Student: The target is a TlpA family protein disulfide reductase from Actinomycetes.

Target sequence: MLVESVRSDDEPAVGRAGLLGSTGIDVQTAELRRQRVEQGIADCSGLPTARSPAADGLPALQLPCLGGRGTVDLATLRGPAVLNVWAQSCAGCREEMPLFQRLHARAAGLTVLGVDYLDFQPERAIAFAGRVGVTYPSVADVDDELGPALRLTGLPTTLFVDAQGRLVAAEARTFTSYAELVGAVEEHLGVGG

Starting binder: MKKLILKIFDKLEKKVVRLNRKFLNKYGDDLDEEEIMKVDQIYSSVFRPLKRGHLKFKREHGK

Structure prediction before any mutation:
């Protein structure tokens, strides 16, 4: 945990002012990158992205990789992909994230990406993801950019993105079994059909 | 006046985040996971409407 102590400024420690949103939280300090690696969580470098935004895709939001480097432009993401919008303050997220990990481990050709939503303690968010045992990467939204853009009603929320990058569905509910999650993937993305 | 109101939103958003971090830095080791989650929910429940009001003000007055 970084200790923040600045007499003229009680704000969180920051990297470069122009790279941070209105909250000033840096999710990519060296300590956070080390923590992500120690927890076995992937960085965002392997995500399938295109050079241009998809028609009818995810919103054009540049979100930093949680405990990684760089940003991901969500609008450039190409599926088939499921996005797991979670927070460490979310009991339903804790309950379902092992199912997303199973999907990540078993479904070749399907991308699983977390979106760590509105966690002001990134070190606790990474620790939480490690405790639930997920290895898929997450981007972080510490400034609530995704909420208004997608009209999120709650967590967890699952976003389904097809091979052309179209956002084909959003489900604001907790999955309670792997069969249920796989069924939703088949329904929205046509995997298995 | 528009610039001042936008600055106030920014300061309030940062204040909510700072208070959450200060509270958990001071007391977090004495709390279990469920208690920490509830603390975070309290602060996010203040932050989200504040941010949404900020964005609405920008749409209606700031260009």
């Amino acid at each position: 945990m970084l200790v923040e102590s600045v007499r003229s400024d009680d704000e969180p420690a920051v990297g470069r002012a122009g790279l941070l949103g209105s909250t000033g939280i840096d999710v990519q300090t060296a300590e956070l990158r080390r923590q992500r690696v120690e927890q076995g969580i992937a960085d965002c470098s392997g995500l399938p992205t295109a050079r241009s935004p998809a028609a009818d895709g995810l919103p054009a939001l540049q979100l930093p990789c949680l405990g990684g480097r760089g940003t991901v432009d969500l609008a450039t993401l190409r599926g088939p992909a499921v996005l797991n919008v979670w927070a460490q303050s979310c009991a339903g997220c804790r309950e379902e994230m092992p199912l997303f990990q199973r999907l990540h481990a078993r479904a070749a050709g399907l991308t699983v990406l977390g979106v760590d939503y509105l966690d002001f303690q990134p070190e606790r968010a990474i620790a939480f993801a490690g405790r639930v045992g997920v290895t898929y990467p997450s981007v972080a939204d510490v400034d609530d950019e995704l909420g208004p853009a997608l009209r999120l009603t709650g967590l967890p929320t699952t976003l389904f993105v097809d091979a052309q990058g179209r956002l084909v569905a959003a489900e604001a509910r907790t999955f309670t079994s792997y069969a249920e999650l796989v069924g939703a993937v088949e329904e929205h993305l046509g995997v298995g059909g | 006046m528009k610039k001042l109101i936008l600055k106030i939103f920014d300061k309030l958003e940062k204040k909510v985040v700072r208070l959450n971090r200060k509270f958990l830095n001071k007391y977090g080791d004495d709390l279990d996971e469920e208690e920490i989650m509830k603390v975070d929910q309290i602060y996010s429940s203040v932050f989200r409407p504040l941010k949404r009001g900020h964005l609405k003000f920008k749409r209606e007055h700031g260009k």

All structures and effects on binding here come from computation rather than experiment.

The binder's Leu55 rests against target Pro148. Should Leu55→Glu be considered a downgrade?

Tutor: No, it is predicted to be a lateral move. Glu55 finds no steady partner, while binder Arg48 picks up target Asp144. The proline contact seems dispensable.

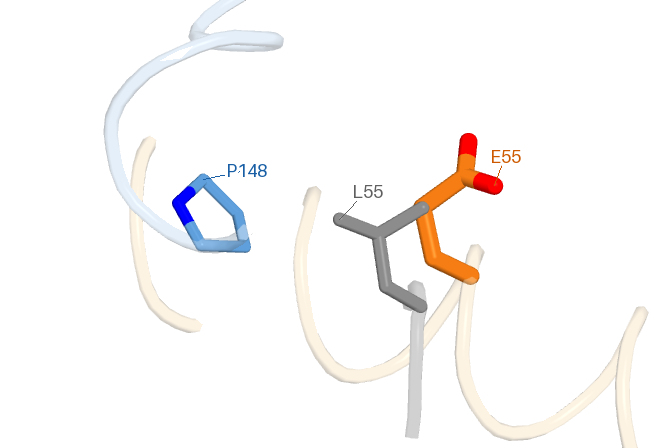
Leu55→Glu near target Pro148, with the old side chain gray, the new one orange and target residues blue. Only one of the repeated predictions is pictured each time, with dashes for its possible hydrogen bonds; only those that persist from model to model count as bonds in the text.

Student: Binder Lys14 lies against target Ser22. Is Lys14→Arg better, worse or the same?

Tutor: The same, as modelled. Arginine leans on target Thr23 instead and keeps the positive charge, so probably little changes.

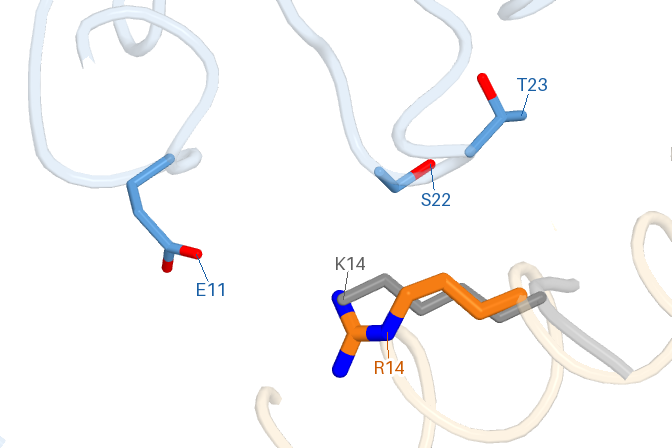
Lys14→Arg with target Glu11, Ser22 and Thr23.

Student: Binder Ile36 only grazes target Gln88 and Arg124. Is Ile36→Val predicted to bind better?

Tutor: No, comparably. Valine grazes the same residues, so the missing carbon probably contributed little. Binder Arg21 loses its hydrogen bond to target Gln121 without evident cost.

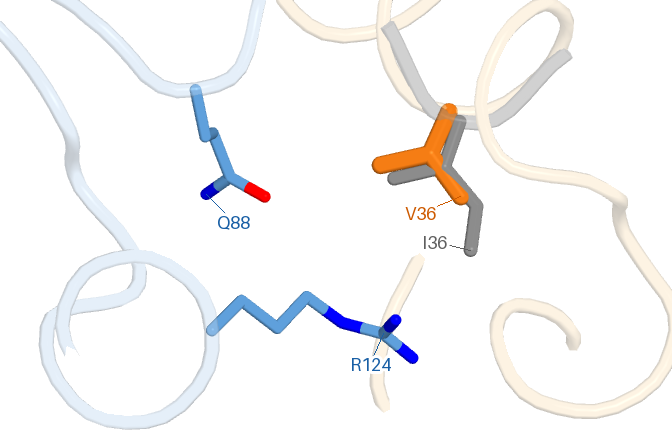
Ile36→Val with target Gln88 and Arg124.

Student: Binder Arg18 brushes target Asp10 and Glu11, and binder Glu33 forms salt bridges with target Arg94 and Arg131. Does Arg18→Ala + Glu33→His gain binding?

Tutor: No, it is predicted to lose binding. Ala18 has no steady contact, His33 only hydrogen-bonds to Arg94, and the Arg21 bond to Gln121 goes again. Lost charge pairing may matter, but neither substitution is isolated.

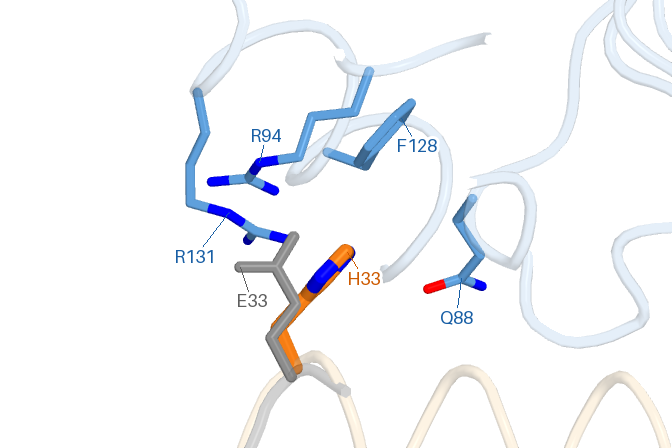
Glu33→His with target Gln88, Arg94, Phe128 and Arg131.

Student: Binder Lys14 touches target Ser22, while binder Arg21 hydrogen-bonds to target Gln121 and the Phe120 backbone. Lys14→Gln + Arg21→Glu: gain, loss or wash?

Tutor: A predicted loss, with no reliable placement on the target. Glutamate cannot donate arginine's hydrogen bonds and may repel nearby target Glu123, but that is conjecture, and Gln14 could contribute.

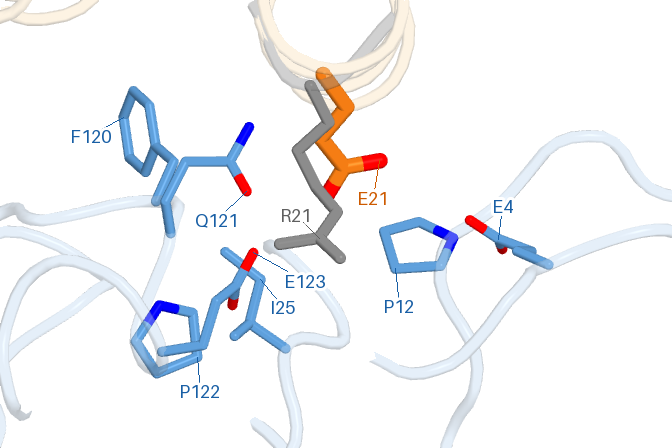
Arg21→Glu laid onto the parent's pose, near target Phe120, Gln121 and Glu123.

Student: Binder Glu33 pairs with target Arg94 and Arg131, and binder Lys51 hydrogen-bonds to target Ser22 and the Asp143 backbone. Is Glu33→Ser + Lys51→Arg a downgrade?

Tutor: No, the prediction is essentially level. Ser33 gives up the salt bridges, and Arg21 again lets go of Gln121. Arg51 keeps lysine's contacts and adds a salt bridge to target Glu145. Either the changes offset each other or neither matters much.

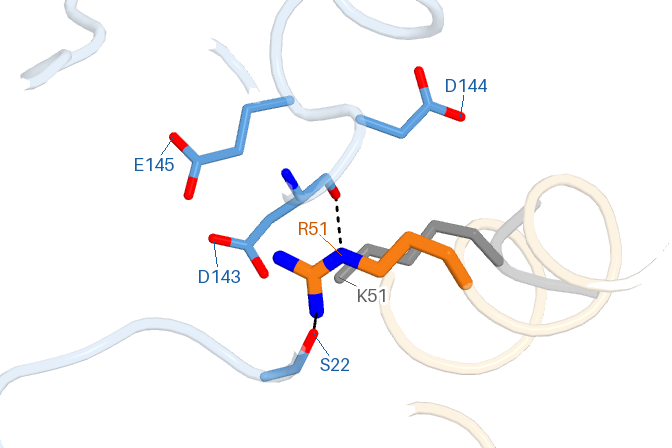
Lys51→Arg with target Ser22, Asp143, Asp144 and Glu145.

Student: Binder Ser44 scarcely reaches target Leu118. Is Ser44→Arg better, worse or the same?

Tutor: Far better in the prediction, and it becomes the parent. Arginine lies along Leu118, hydrogen-bonds to its backbone and forms a salt bridge with target Asp119. Its length and charge seem to suit this spot, and may also ease repulsion between Asp119 and binder Asp40. Binder Lys51 gains a salt bridge to target Asp143, though Arg21 loses its Gln121 bond.

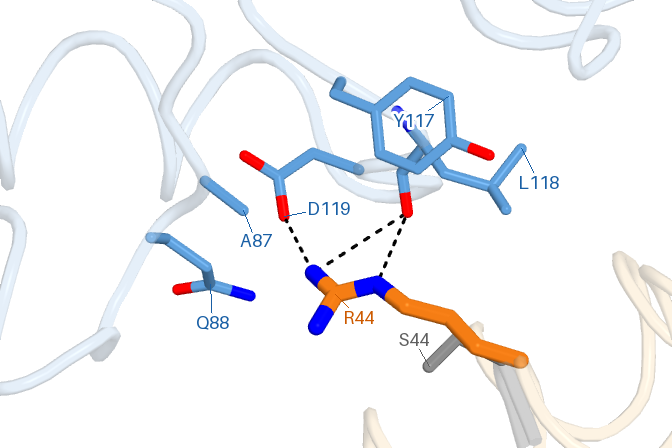
Ser44→Arg with target Tyr117, Leu118 and Asp119.

Student: Binder Lys14 now touches target Ser22 and Thr23, and Arg44 holds target Leu118 and Asp119. Is Lys14→Gln + Arg44→Phe the better binder?

Tutor: No, it is predicted worse. Gln14 keeps Thr23 and bonds to the Ser22 backbone. Phe44 sits against target Leu118 and Phe120, but lacks arginine's hydrogen bond and salt bridge, and binder Lys51 loses its bond to target Asp143's backbone. Nonpolar contact probably cannot replace Arg44's polar interactions, although Gln14 may share the blame.

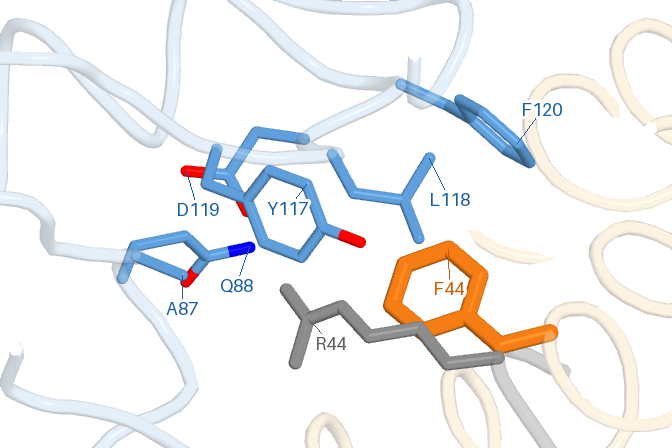
Arg44→Phe with target Leu118, Asp119 and Phe120.

Student: Binder Gly28 is just within reach of target Arg124. Does Gly28→Trp gain binding?

Tutor: No, predicted binding falls. Tryptophan presses against Arg124, which loses its salt bridge to binder Asp29 and its hydrogen bond to the binder's Leu24 backbone. Binder Glu33 also loses target Arg131. The bulky ring seems to displace more than new contacts with target Ser89 repay.

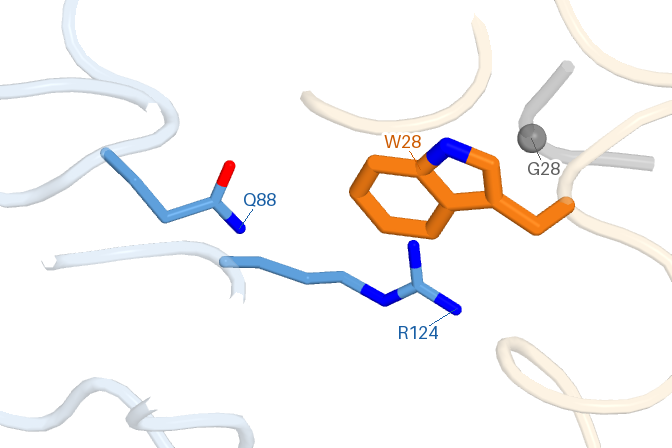
Gly28→Trp with target Gln88 and Arg124.

Student: Binder Glu33 bridges to target Arg94 and Arg131, while binder Lys51 engages target Ser22 and Asp143. Glu33→Asp + Lys51→Leu: gain, loss or wash?

Tutor: A large predicted loss, without a trustworthy pose. Aspartate has less reach, and leucine offers the acidic patch neither charge nor side-chain hydrogen bonds. Since Ser33 was tolerated alongside Arg51, position 51 is the likelier cause, though this is unproven.

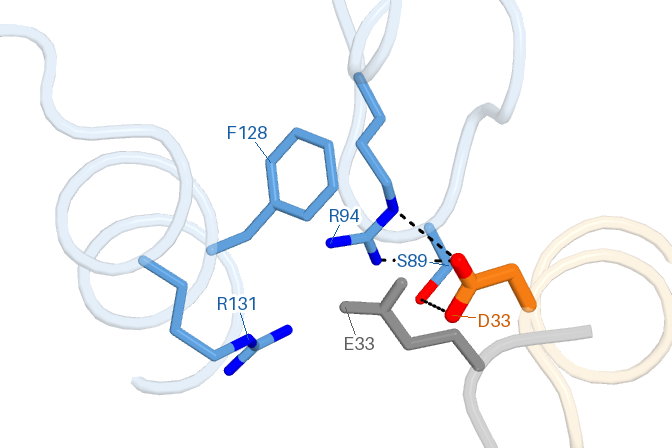
Glu33→Asp with target Ser89, Arg94, Phe128 and Arg131.

Student: Binder Glu33 pairs with those same target arginines, and Arg44 with target Asp119. Is Glu33→Tyr + Arg44→Tyr a downgrade?

Tutor: Yes, a large one by prediction. Tyr33 merely rests on Arg94. Tyr44 touches target Leu118 and Phe120 and keeps the Leu118 backbone bond, while Lys51 loses its bond to target Asp143's backbone. Neither tyrosine forms a salt bridge, which plausibly explains the drop.

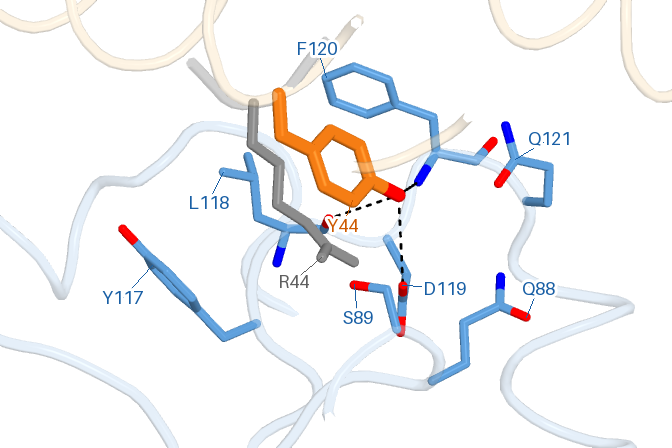
Arg44→Tyr with target Leu118, Asp119 and Phe120.

Student: Binder Glu13 hydrogen-bonds to target Ser22, and binder Asn20 touches target Phe120 and bonds to Gln121. Is Glu13→Asp + Asn20→Met better, worse or the same?

Tutor: Much worse, as computed. Asp13 keeps Ser22, and Met20 keeps Phe120 but loses the Gln121 bond. Binder Arg21 slips off Phe120, and Leu24 and Asp29 release target Arg124, while the second helix gains bonds to target Ser89 and Tyr117. The binder may have shifted, but the contacts do not single out a cause.

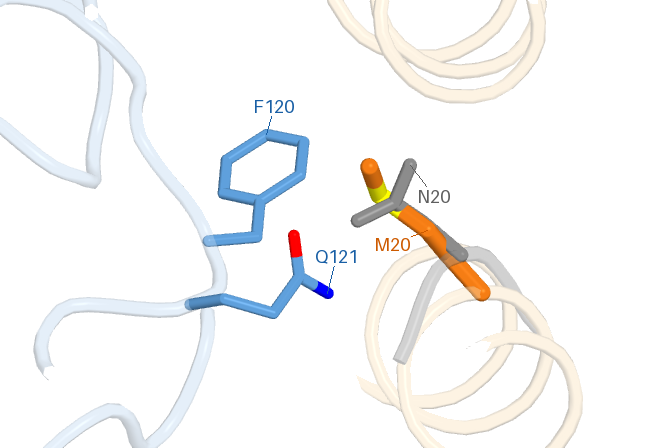
Asn20→Met with target Phe120 and Gln121.

Student: Binder Gly28 sits near target Arg124, and Arg44 engages target Leu118 and Asp119. Is Gly28→Trp + Arg44→Gln the better binder?

Tutor: No, it is predicted far worse. Trp28 again takes Arg124 from its binder partners. Gln44 retains the Leu118 contacts but not the salt bridge. The drop exceeds that with Trp28 alone, suggesting that the charge at 44 matters.

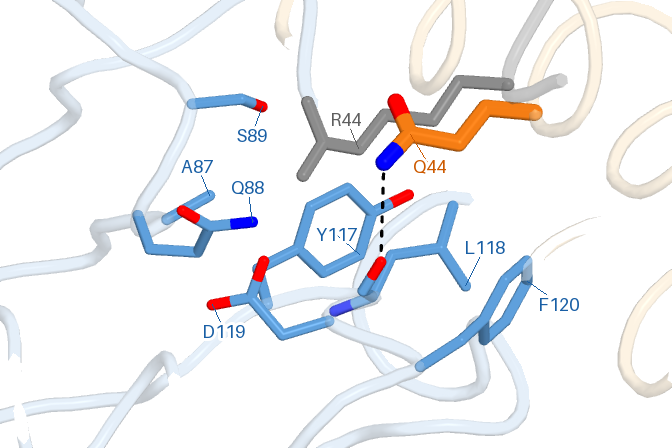
Arg44→Gln with target Tyr117, Leu118 and Asp119.

Student: Binder Lys7 has no steady target contact, while binder Phe47 nestles among target Thr23, Leu118, Phe120 and Asp143. Does Lys7→Ser + Phe47→His gain binding?

Tutor: No, the predicted loss is large. Ser7 stays clear of the target, and His47 keeps only Phe120. The smaller, more polar ring probably fills this partly hydrophobic site poorly, though an indirect effect of Ser7 remains possible.

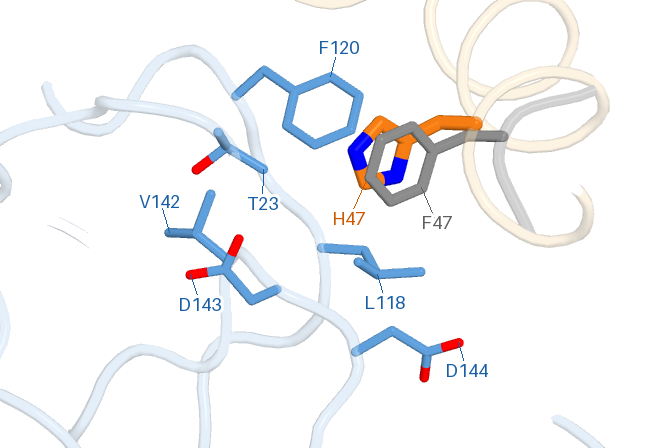
Phe47→His with target Thr23, Leu118, Phe120 and Asp143.

Student: Binder Lys14 lies on target Ser22 and Thr23, and binder Arg48 on target Leu118. Lys14→Tyr + Arg48→Tyr: gain, loss or wash?

Tutor: A large predicted loss. The pose is too uncertain to read contacts from. Flexible, positive side chains give way to bulky rings, so either fit or charge could be responsible.

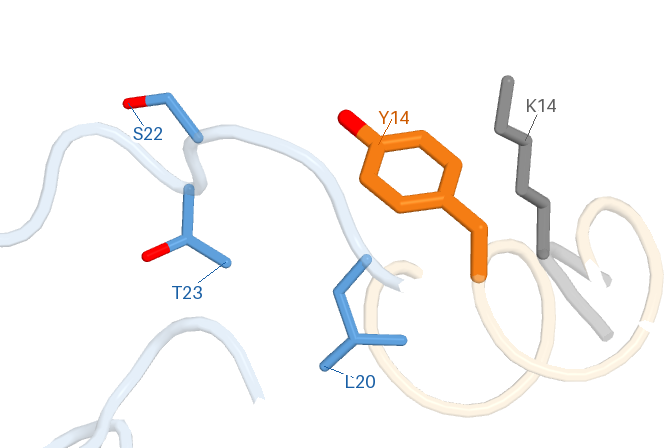
Lys14→Tyr with target Leu20, Ser22 and Thr23.

Student: Binder Val17 touches target Thr23, Ile25 and Phe120. Binder Gln41, initially bonded to target Ser89's backbone, now has no steady partner. Is Val17→Ala + Gln41→Glu a downgrade?

Tutor: No, it is a predicted upgrade and the new parent. Ala17 keeps Thr23 and Phe120, and Glu41 stays unpaired. Binder Lys51 trades its Ser22 bond and Asp143 packing for contact with target Asp144 and a salt bridge to Glu145, while Arg48 leaves target Leu118. Alanine may let the helices settle differently, but neither substitution can be credited alone.

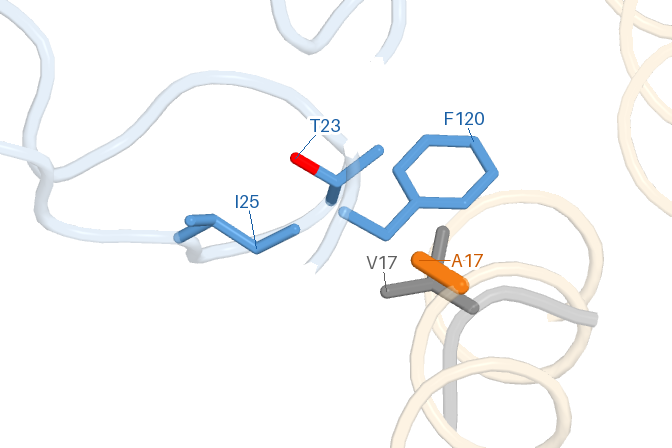
Val17→Ala with target Thr23, Ile25 and Phe120.

Student: Binder Arg44 still holds target Leu118 and Asp119. Is Arg44→Thr better, worse or the same?

Tutor: Far worse in the model, with no dependable pose. Threonine is short and uncharged, so it presumably cannot pair with Asp119. Made alone, this substitution directly supports Arg44's importance.

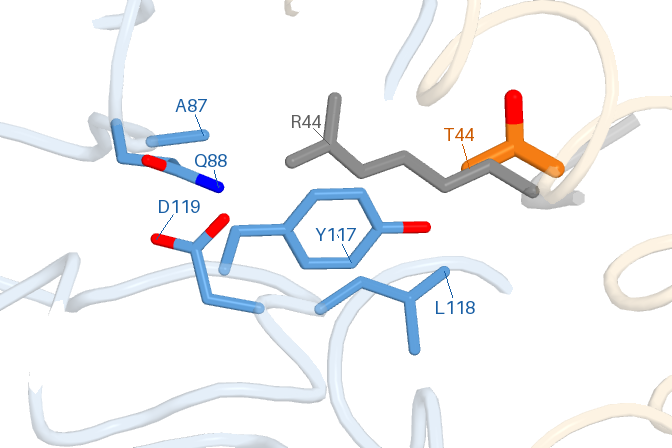
Arg44→Thr laid onto the parent's pose, near target Leu118 and Asp119.

Student: Binder Asn25 hydrogen-bonds to target Gln121. Is Asn25→Lys the better binder?

Tutor: No, it is predicted comparable, so the parent stays. Lysine only skims Gln121, suggesting that this bond contributes little.

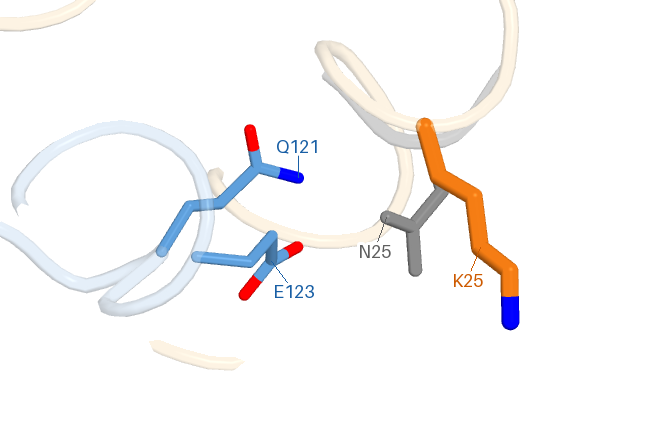
Asn25→Lys with target Gln121 and Glu123.

Student: Which design is best overall?

Tutor: The one carrying Val17→Ala + Gln41→Glu + Ser44→Arg. It has a confidently modelled interface and is predicted to bind far better than the start.

Final binder: MKKLILKIFDKLEKKVARLNRKFLNKYGDDLDEEEIMKVDEIYRSVFRPLKRGHLKFKREHGK

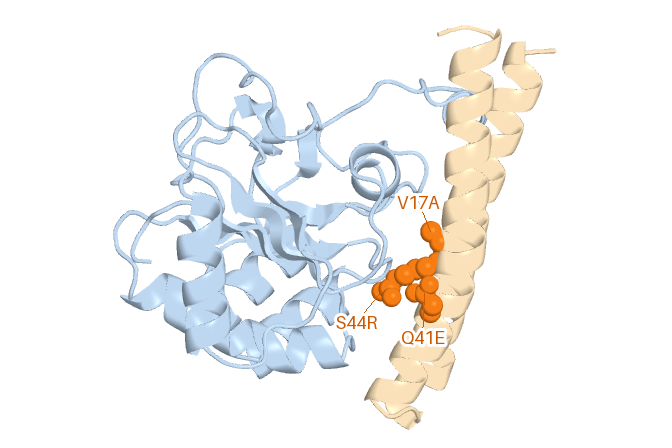
The final complex, with the target pale blue, the binder pale orange and the substituted side chains as orange spheres.

Student: What does this target want from a binder?

Tutor: The predictions most clearly favor a long, positive side chain at binder position 44, lying along target Leu118 and pairing with Asp119. With less certainty, since the evidence comes from paired substitutions, they favor phenylalanine at 47 against target Thr23, Leu118 and Phe120, and lysine or arginine at 51 facing target Asp143 to Glu145. Asn20 and Arg21 look worth keeping beside target Phe120 and Gln121, as does Ala17 together with Glu41.

Binder positions 25, 36 and 55 tolerate the changes tried, and 14 accepts arginine. Glu33 suits target Arg94 but may not be essential. The predictions argue against bulk at 28, which separates binder Asp29 from target Arg124, and against uncharged replacements for Arg44, even those that keep its backbone hydrogen bond.